Biochemist: The target is proteasome assembly chaperone 3 from Schistosomatidae, or possibly one domain of it. What is the site like?

Structural biologist: It is a largely hydrophobic face of strands, bordered by loops. Our structures and outcomes are all computed, with binding judged from a modelled interface and never measured.

Biochemist: The target sequence is MNLPAVFKSTLELPVAGFTVTVVQIEFSDHLMVLISRNGMIGDIVLSQKSNLPTVNGHVSHDLDTRTLFGPDKLNTCLITRLITKILDTSKTILVSTDFKEEICFSDTQLICDVLKNIRST

The starting design, a 90-residue helical minibinder, is MSEEERKQKARRNFVERFNSEGEPSEEEVEKNLPANIGLLMAIMDKVKYPELSPEEIVERTIEKLRVVTDDEELIEEIREGLLEVLRRIS

Predicted complex (target, then binder):
Amino acid sequence: MNLPAVFKSTLELPVAGFTVTVVQIEFSDHLMVLISRNGMIGDIVLSQKSNLPTVNGHVSHDLDTRTLFGPDKLNTCLITRLITKILDTSKTILVSTDFKEEICFSDTQLICDVLKNIRST
Amino acid sequence: MSEEERKQKARRNFVERFNSEGEPSEEEVEKNLPANIGLLMAIMDKVKYPELSPEEIVERTIEKLRVVTDDEELIEEIREGLLEVLRRIS
């Protein structure tokens, strides 16, 4: 069994005004990201590319997000879509958050900077 | 304590980690991370390998969790809690 690479970092989000713990767990075929304020399980959202035929018969590379676990009462889907776009990876991404506050683009960019640094080192 | 009593206690402890109210301390958040990570791994395995039994998924998850923590008491708590969660979901 291949063991994943696990990285953890703590990040203050200046616009949101609270601190999150960011955990990245990287496998060969997917990436897991836990963004935790409260140490709880909230929503778990899967993001993956889909190859759907268009009306013209061409294949489009749409981003498909769906909630796998949780009440779907958090802004996890929005954050997941932003992270996927910023990271620009072909891997399937699983994201979990446990807070209700919306995270603006600049705070999301800071999270993604942490994720990129872990992957670069 | 009997084996069944230990398992029941582990299941209660796992569930109680996610039912607390109030603002947790940084230490409480840190203590819950291995359990949160375990659930993420188990849910992903359920999606990737829908044919695996809950027991098979849990053992796969526990093997990976040993990278995250060497606390055997916490690992046993997570094992029993994940087993319960996976048995309840389709």

Each candidate is compared with the best design so far, the template. Which is predicted to bind more tightly, I37T or the starting template?

Structural biologist: The template, by far. In binder helix 2, I37 rests on the target's V23 and I25. With threonine there is no reliable pose, probably because a smaller, polar side chain suits that greasy patch poorly.

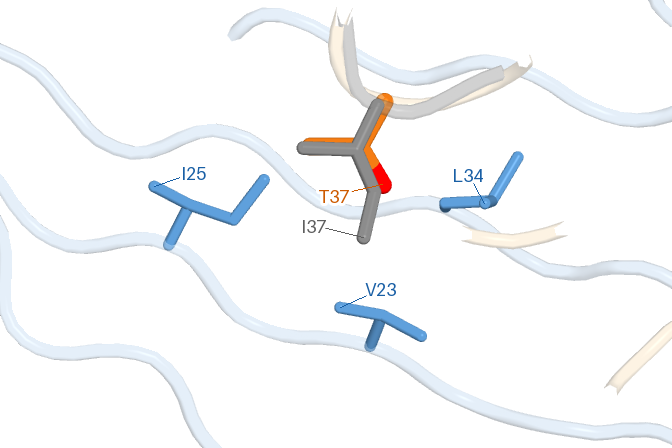
I37T laid onto the template's pose near target V23, I25 and L34, with the old side chain gray, the new orange and target residues blue. Throughout, dashed lines are the polar contacts of just the one model drawn; the text goes by what most predictions agree on, which may be fewer bonds.

Biochemist: Does R60M/V85S compromise predicted binding?

Structural biologist: Yes. Position 60 in helix 3 has no steady target contact either way. In helix 4, V85 meets target F69 and serine doesn't, which is the likelier cause.

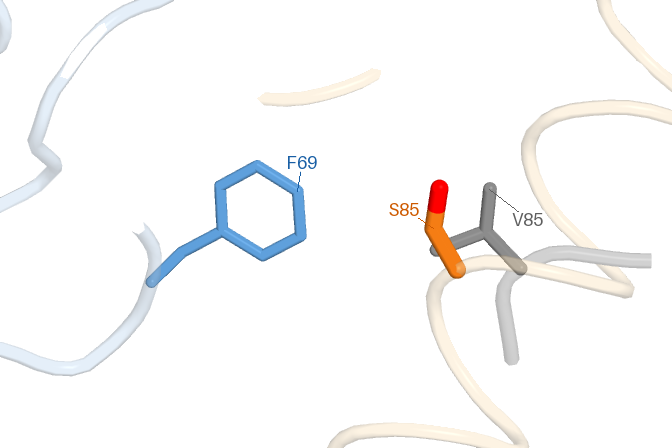
V85S beside target F69.

Biochemist: What is the predicted effect of V29Q?

Structural biologist: Negative, and strongly so. V29 in helix 2 lies against the target's loop residues N38 and G39. Glutamine loses that hold and the pose shifts, suggesting that the spot needs something compact and nonpolar.

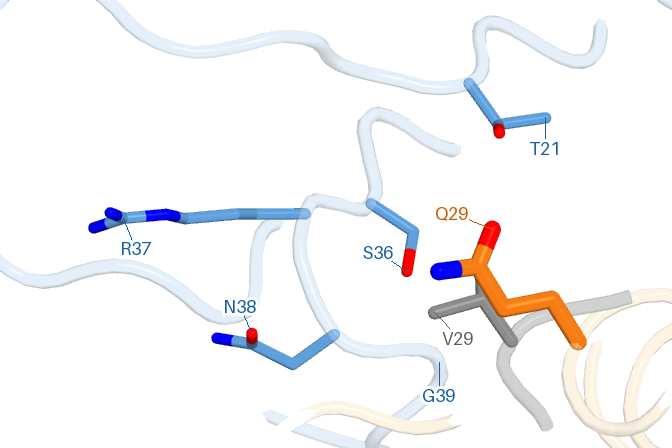
V29Q near target R37, N38 and G39.

Biochemist: Compare F14W/L33I with the template. Which should bind more tightly?

Structural biologist: The candidate, which becomes the template. In helix 1, tryptophan reaches target I41, whereas F14 had no steady partner. In helix 2, L33 only grazed the strands, while isoleucine settles on target L34. Binder R11 also gains a hydrogen bond to the target's I41 backbone. Either change could be responsible.

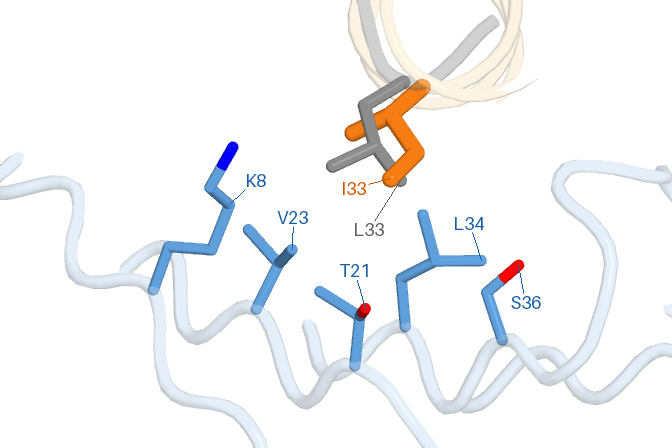
L33I among target T21, V23 and L34.

Biochemist: Is N32E/E63K expected to weaken binding?

Structural biologist: Yes. N32 in helix 2 hydrogen-bonds to the target's G39 backbone. Glutamate stays close but loses the bond, and it cannot donate one as an amide can. In helix 3, lysine drops E63's contact with target M1, so the blame may be shared.

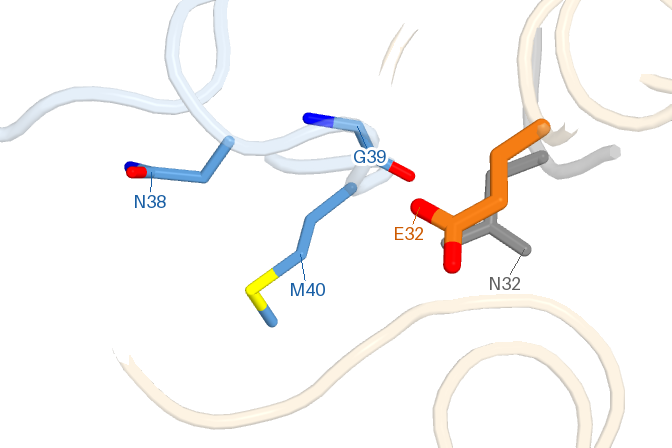
N32E beside target N38, G39 and M40.

Biochemist: What is the modelled effect of N32L/L39S?

Structural biologist: Very negative. Leucine also forfeits the hydrogen bond to target G39. Farther along helix 2, L39 covers target I41, I44 and F69, while serine only brushes I41. Losing that hydrophobic cover plausibly adds to the damage.

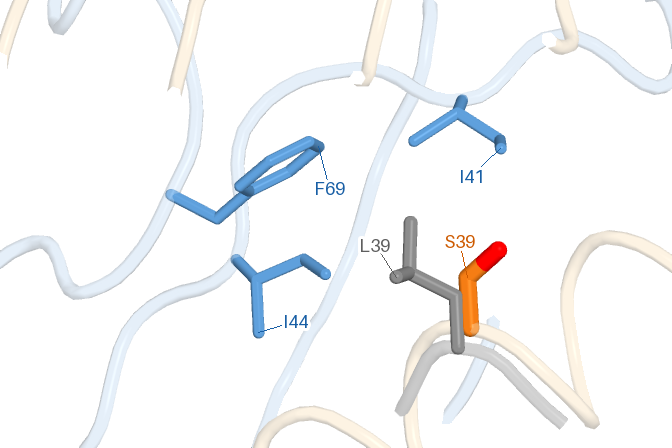
L39S near target I41, I44 and F69.

Biochemist: Which do the predictions prefer, N19M/E30G or the template?

Structural biologist: The template, by a wide margin. Binder loop residue N19 hydrogen-bonds to the target's G39 backbone and touches M40, while E30 forms a salt bridge with target K8. Neither replacement keeps a steady contact, and glycine may also destabilize helix 2.

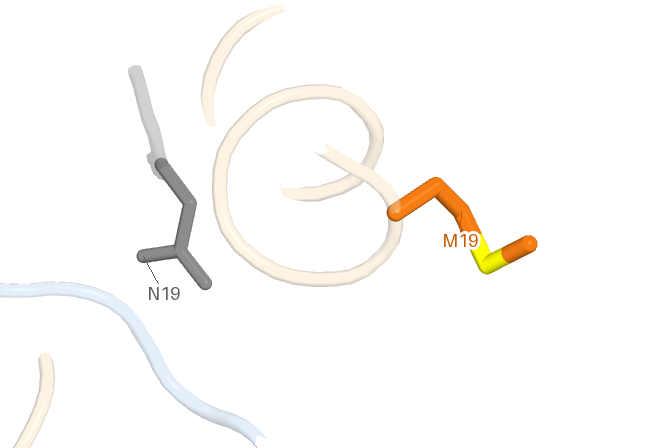
N19M, with the old binder laid onto the new pose and no target residue close enough to draw.

Biochemist: Does V47L/K48L hurt in the model?

Structural biologist: It does. In helix 2, V47 sits on target L68, which leucine only skims. Leucine at 48 still touches target H30 but cannot replace the lysine's salt bridge to D29. Either loss could matter.

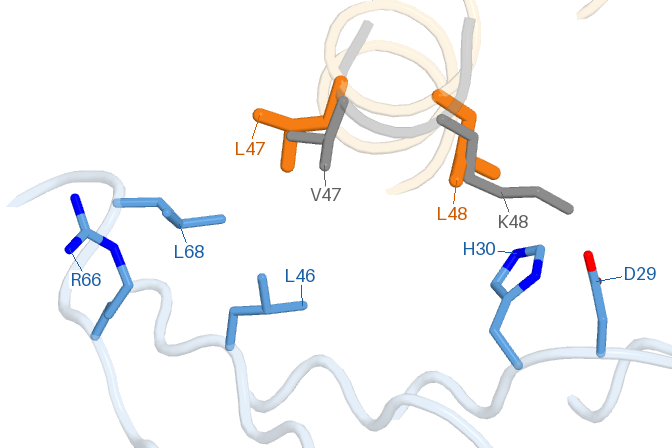
V47L/K48L near target D29, H30 and L68.

Biochemist: And the predicted effect of P24Q/V85A?

Structural biologist: Negative. In the binder loop, glutamine keeps proline's contact with target N38. Alanine, like serine earlier, falls short of target F69. That again points to V85, though neither candidate isolates it.

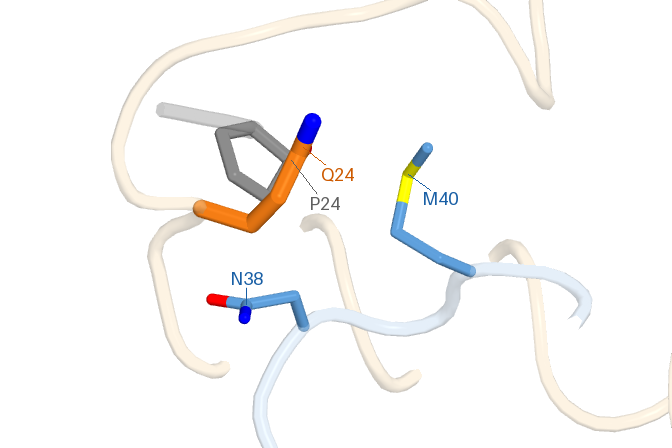
P24Q beside target N38 and M40.

Biochemist: Set I37Y against the template. Which is expected to bind better?

Structural biologist: The template, by a long way. Isoleucine's fit on target V23 and I25 gives way to no dependable pose. With threonine and the bulkier tyrosine both faring badly, I infer a need for a medium-sized aliphatic side chain.

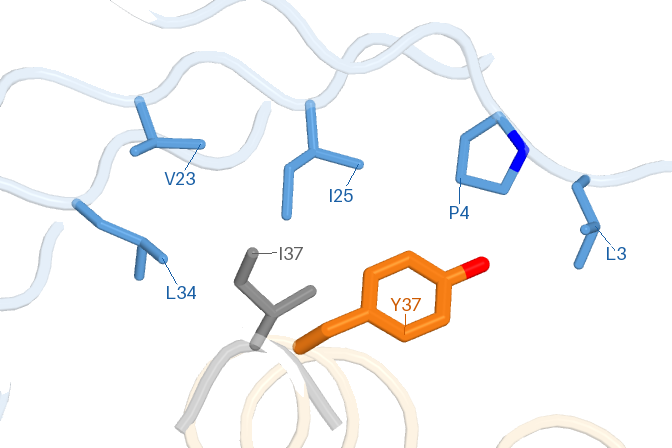
I37Y near target V23, I25 and L34.

Biochemist: Does N36Y/V67F compromise computed binding?

Structural biologist: Yes, severely, and the pose becomes uncertain. N36 in helix 2 hydrogen-bonds to the target backbone at G39 and M40, while V67 in helix 3 touches target L3. Either new ring might crowd the interface.

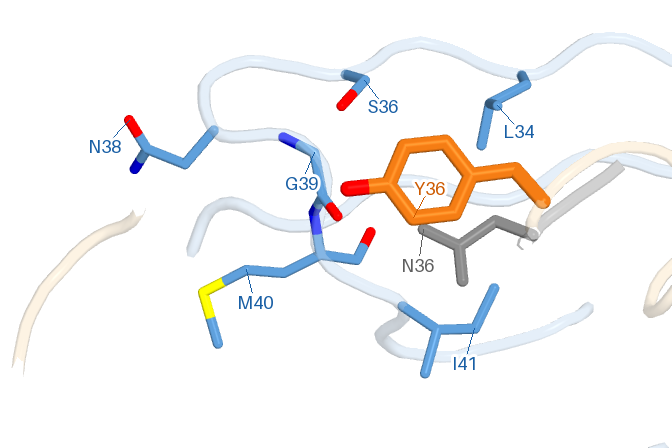
N36Y laid onto the template's pose, near target G39, M40 and I41.

Biochemist: What is predicted for M41I/E63A?

Structural biologist: Neutral, so the template stays. M41 in helix 2 spans target I25, F27 and M32, and isoleucine keeps only M32. Alanine loses target M1. New contacts, including binder F18 with target M40 and I41, may compensate.

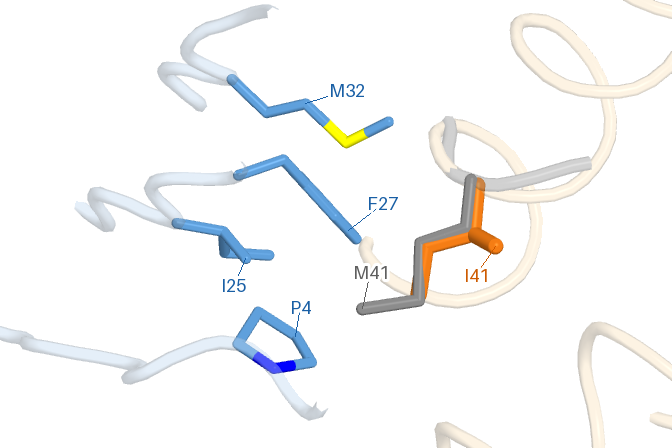
M41I near target I25, F27 and M32.

Biochemist: Between Q8M/M41D and the template, which should bind more tightly?

Structural biologist: The template, overwhelmingly, as the candidate has no credible pose. Methionine removes the hydrogen bond from Q8 in helix 1 to the target's G70 backbone. Aspartate puts a charge where M41 met target I25, F27 and M32, which is probably costlier than isoleucine there.

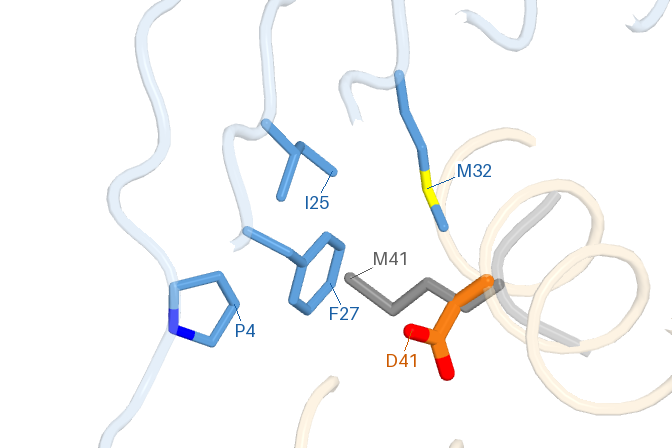
M41D near target I25, F27 and M32.

Biochemist: Would R11N/L40F be expected to impair binding?

Structural biologist: Yes, greatly, again leaving no trustworthy pose. R11 in helix 1 bonds to the target's I41 backbone and lies along F69 and P71. L40 in helix 2 nestles against target I44, L94 and S96. Asparagine may be too short, phenylalanine too bulky, or both.

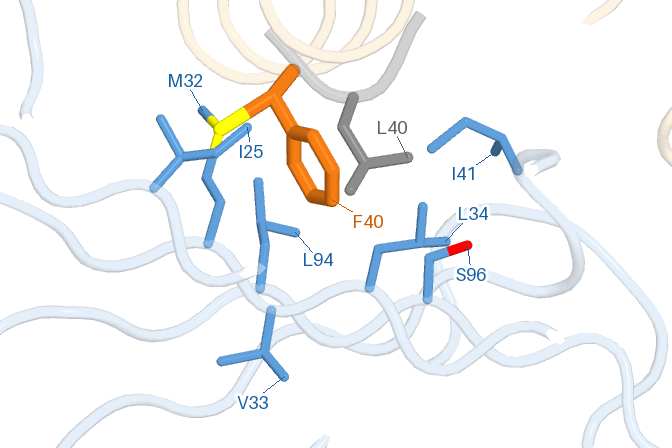
L40F among target M32, L34, L94 and S96.

Biochemist: What is the computed effect of R11F/N13D?

Structural biologist: Positive, and this becomes the template. Phenylalanine gives up arginine's hydrogen bond but spreads across target I41, G42, F69, G70 and P71. Nearby position 13 has no steady contact before or after. The ring's packing is the likely benefit, though it isn't isolated. Binder N32 loses its bond to target G39 too, so that bond appears dispensable here.

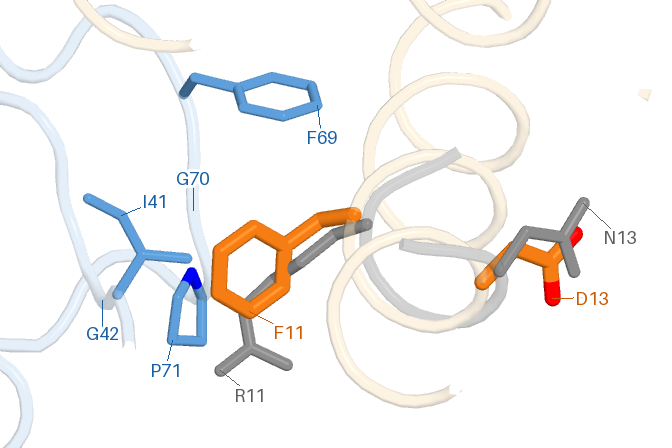
R11F/N13D with target I41, G42, F69, G70 and P71.

Biochemist: Which comes out ahead in predicted binding, K7M/M44S or the template?

Structural biologist: The template, by a lot. In helix 1, methionine reaches target F69, which K7 only grazed. But M44 in helix 2 fills the space among target H30, M32, L46 and L94. Serine hydrogen-bonds to H30 and otherwise keeps only L94, apparently a poor trade.

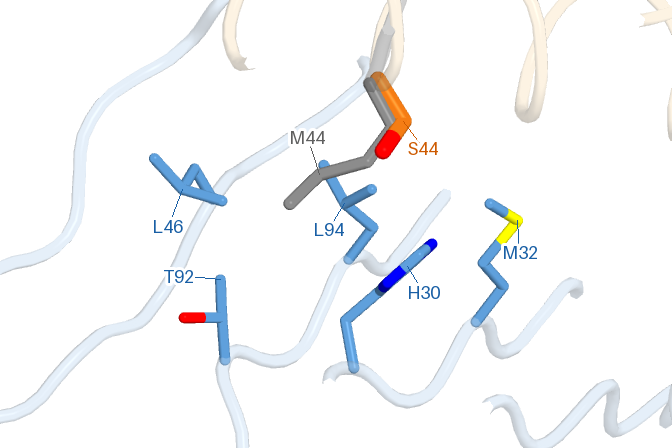
M44S among target H30, M32, L46 and L94.

Biochemist: Does P24R compromise modelled binding?

Structural biologist: No, it improves it and is kept. Proline touched target N38, yet arginine has no steady partner, so direct contact doesn't explain the gain. The loop may rearrange, since binder E21 now meets target M40 and binder N32 hydrogen-bonds to the target's N38 backbone.

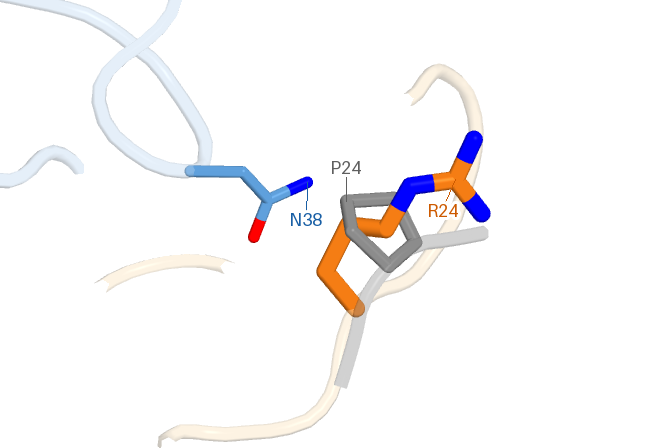
P24R near target N38.

Biochemist: Which design is best overall?

Structural biologist: The one carrying R11F/N13D/F14W/P24R/L33I. It has a confident modelled interface and is predicted to bind far better than the start.

Its sequence is MSEEERKQKAFRDWVERFNSEGERSEEEVEKNIPANIGLLMAIMDKVKYPELSPEEIVERTIEKLRVVTDDEELIEEIREGLLEVLRRIS

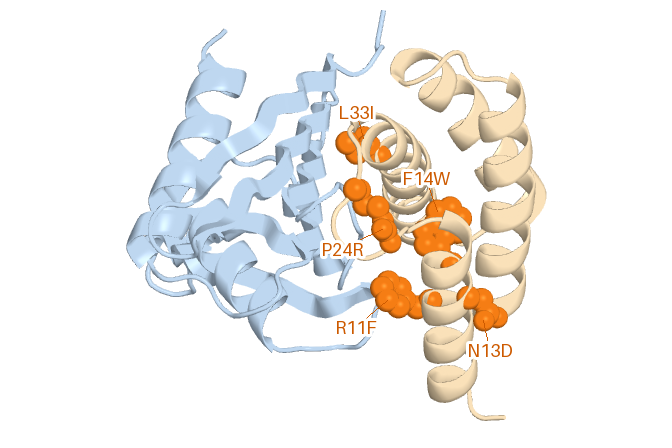
The final complex, with the target pale blue, the binder pale orange and side chains that differ from the start as orange spheres.

Biochemist: So what does this target want from a binder?

Structural biologist: The predictions favor a hydrophobic helix 2 fitted closely to the strands. The single changes argue most directly for isoleucine at 37, on target V23 and I25, and for compact V29 by target N38. Paired changes suggest keeping L39, L40 and M44 as nonpolar filling, with methionine or isoleucine at 41.

Around that core, they favor an aromatic at 11 by target F69 and P71, with V85 also meeting F69. Amides at 8, 19, 32 and 36 can bond to the target's loop backbones, and K48 pairs with target D29. W14, I33 and R24 accompany predicted gains, though only R24 earns its credit alone. Avoid small polar or charged residues in the core, and be wary of large rings at 36, 37 and 40.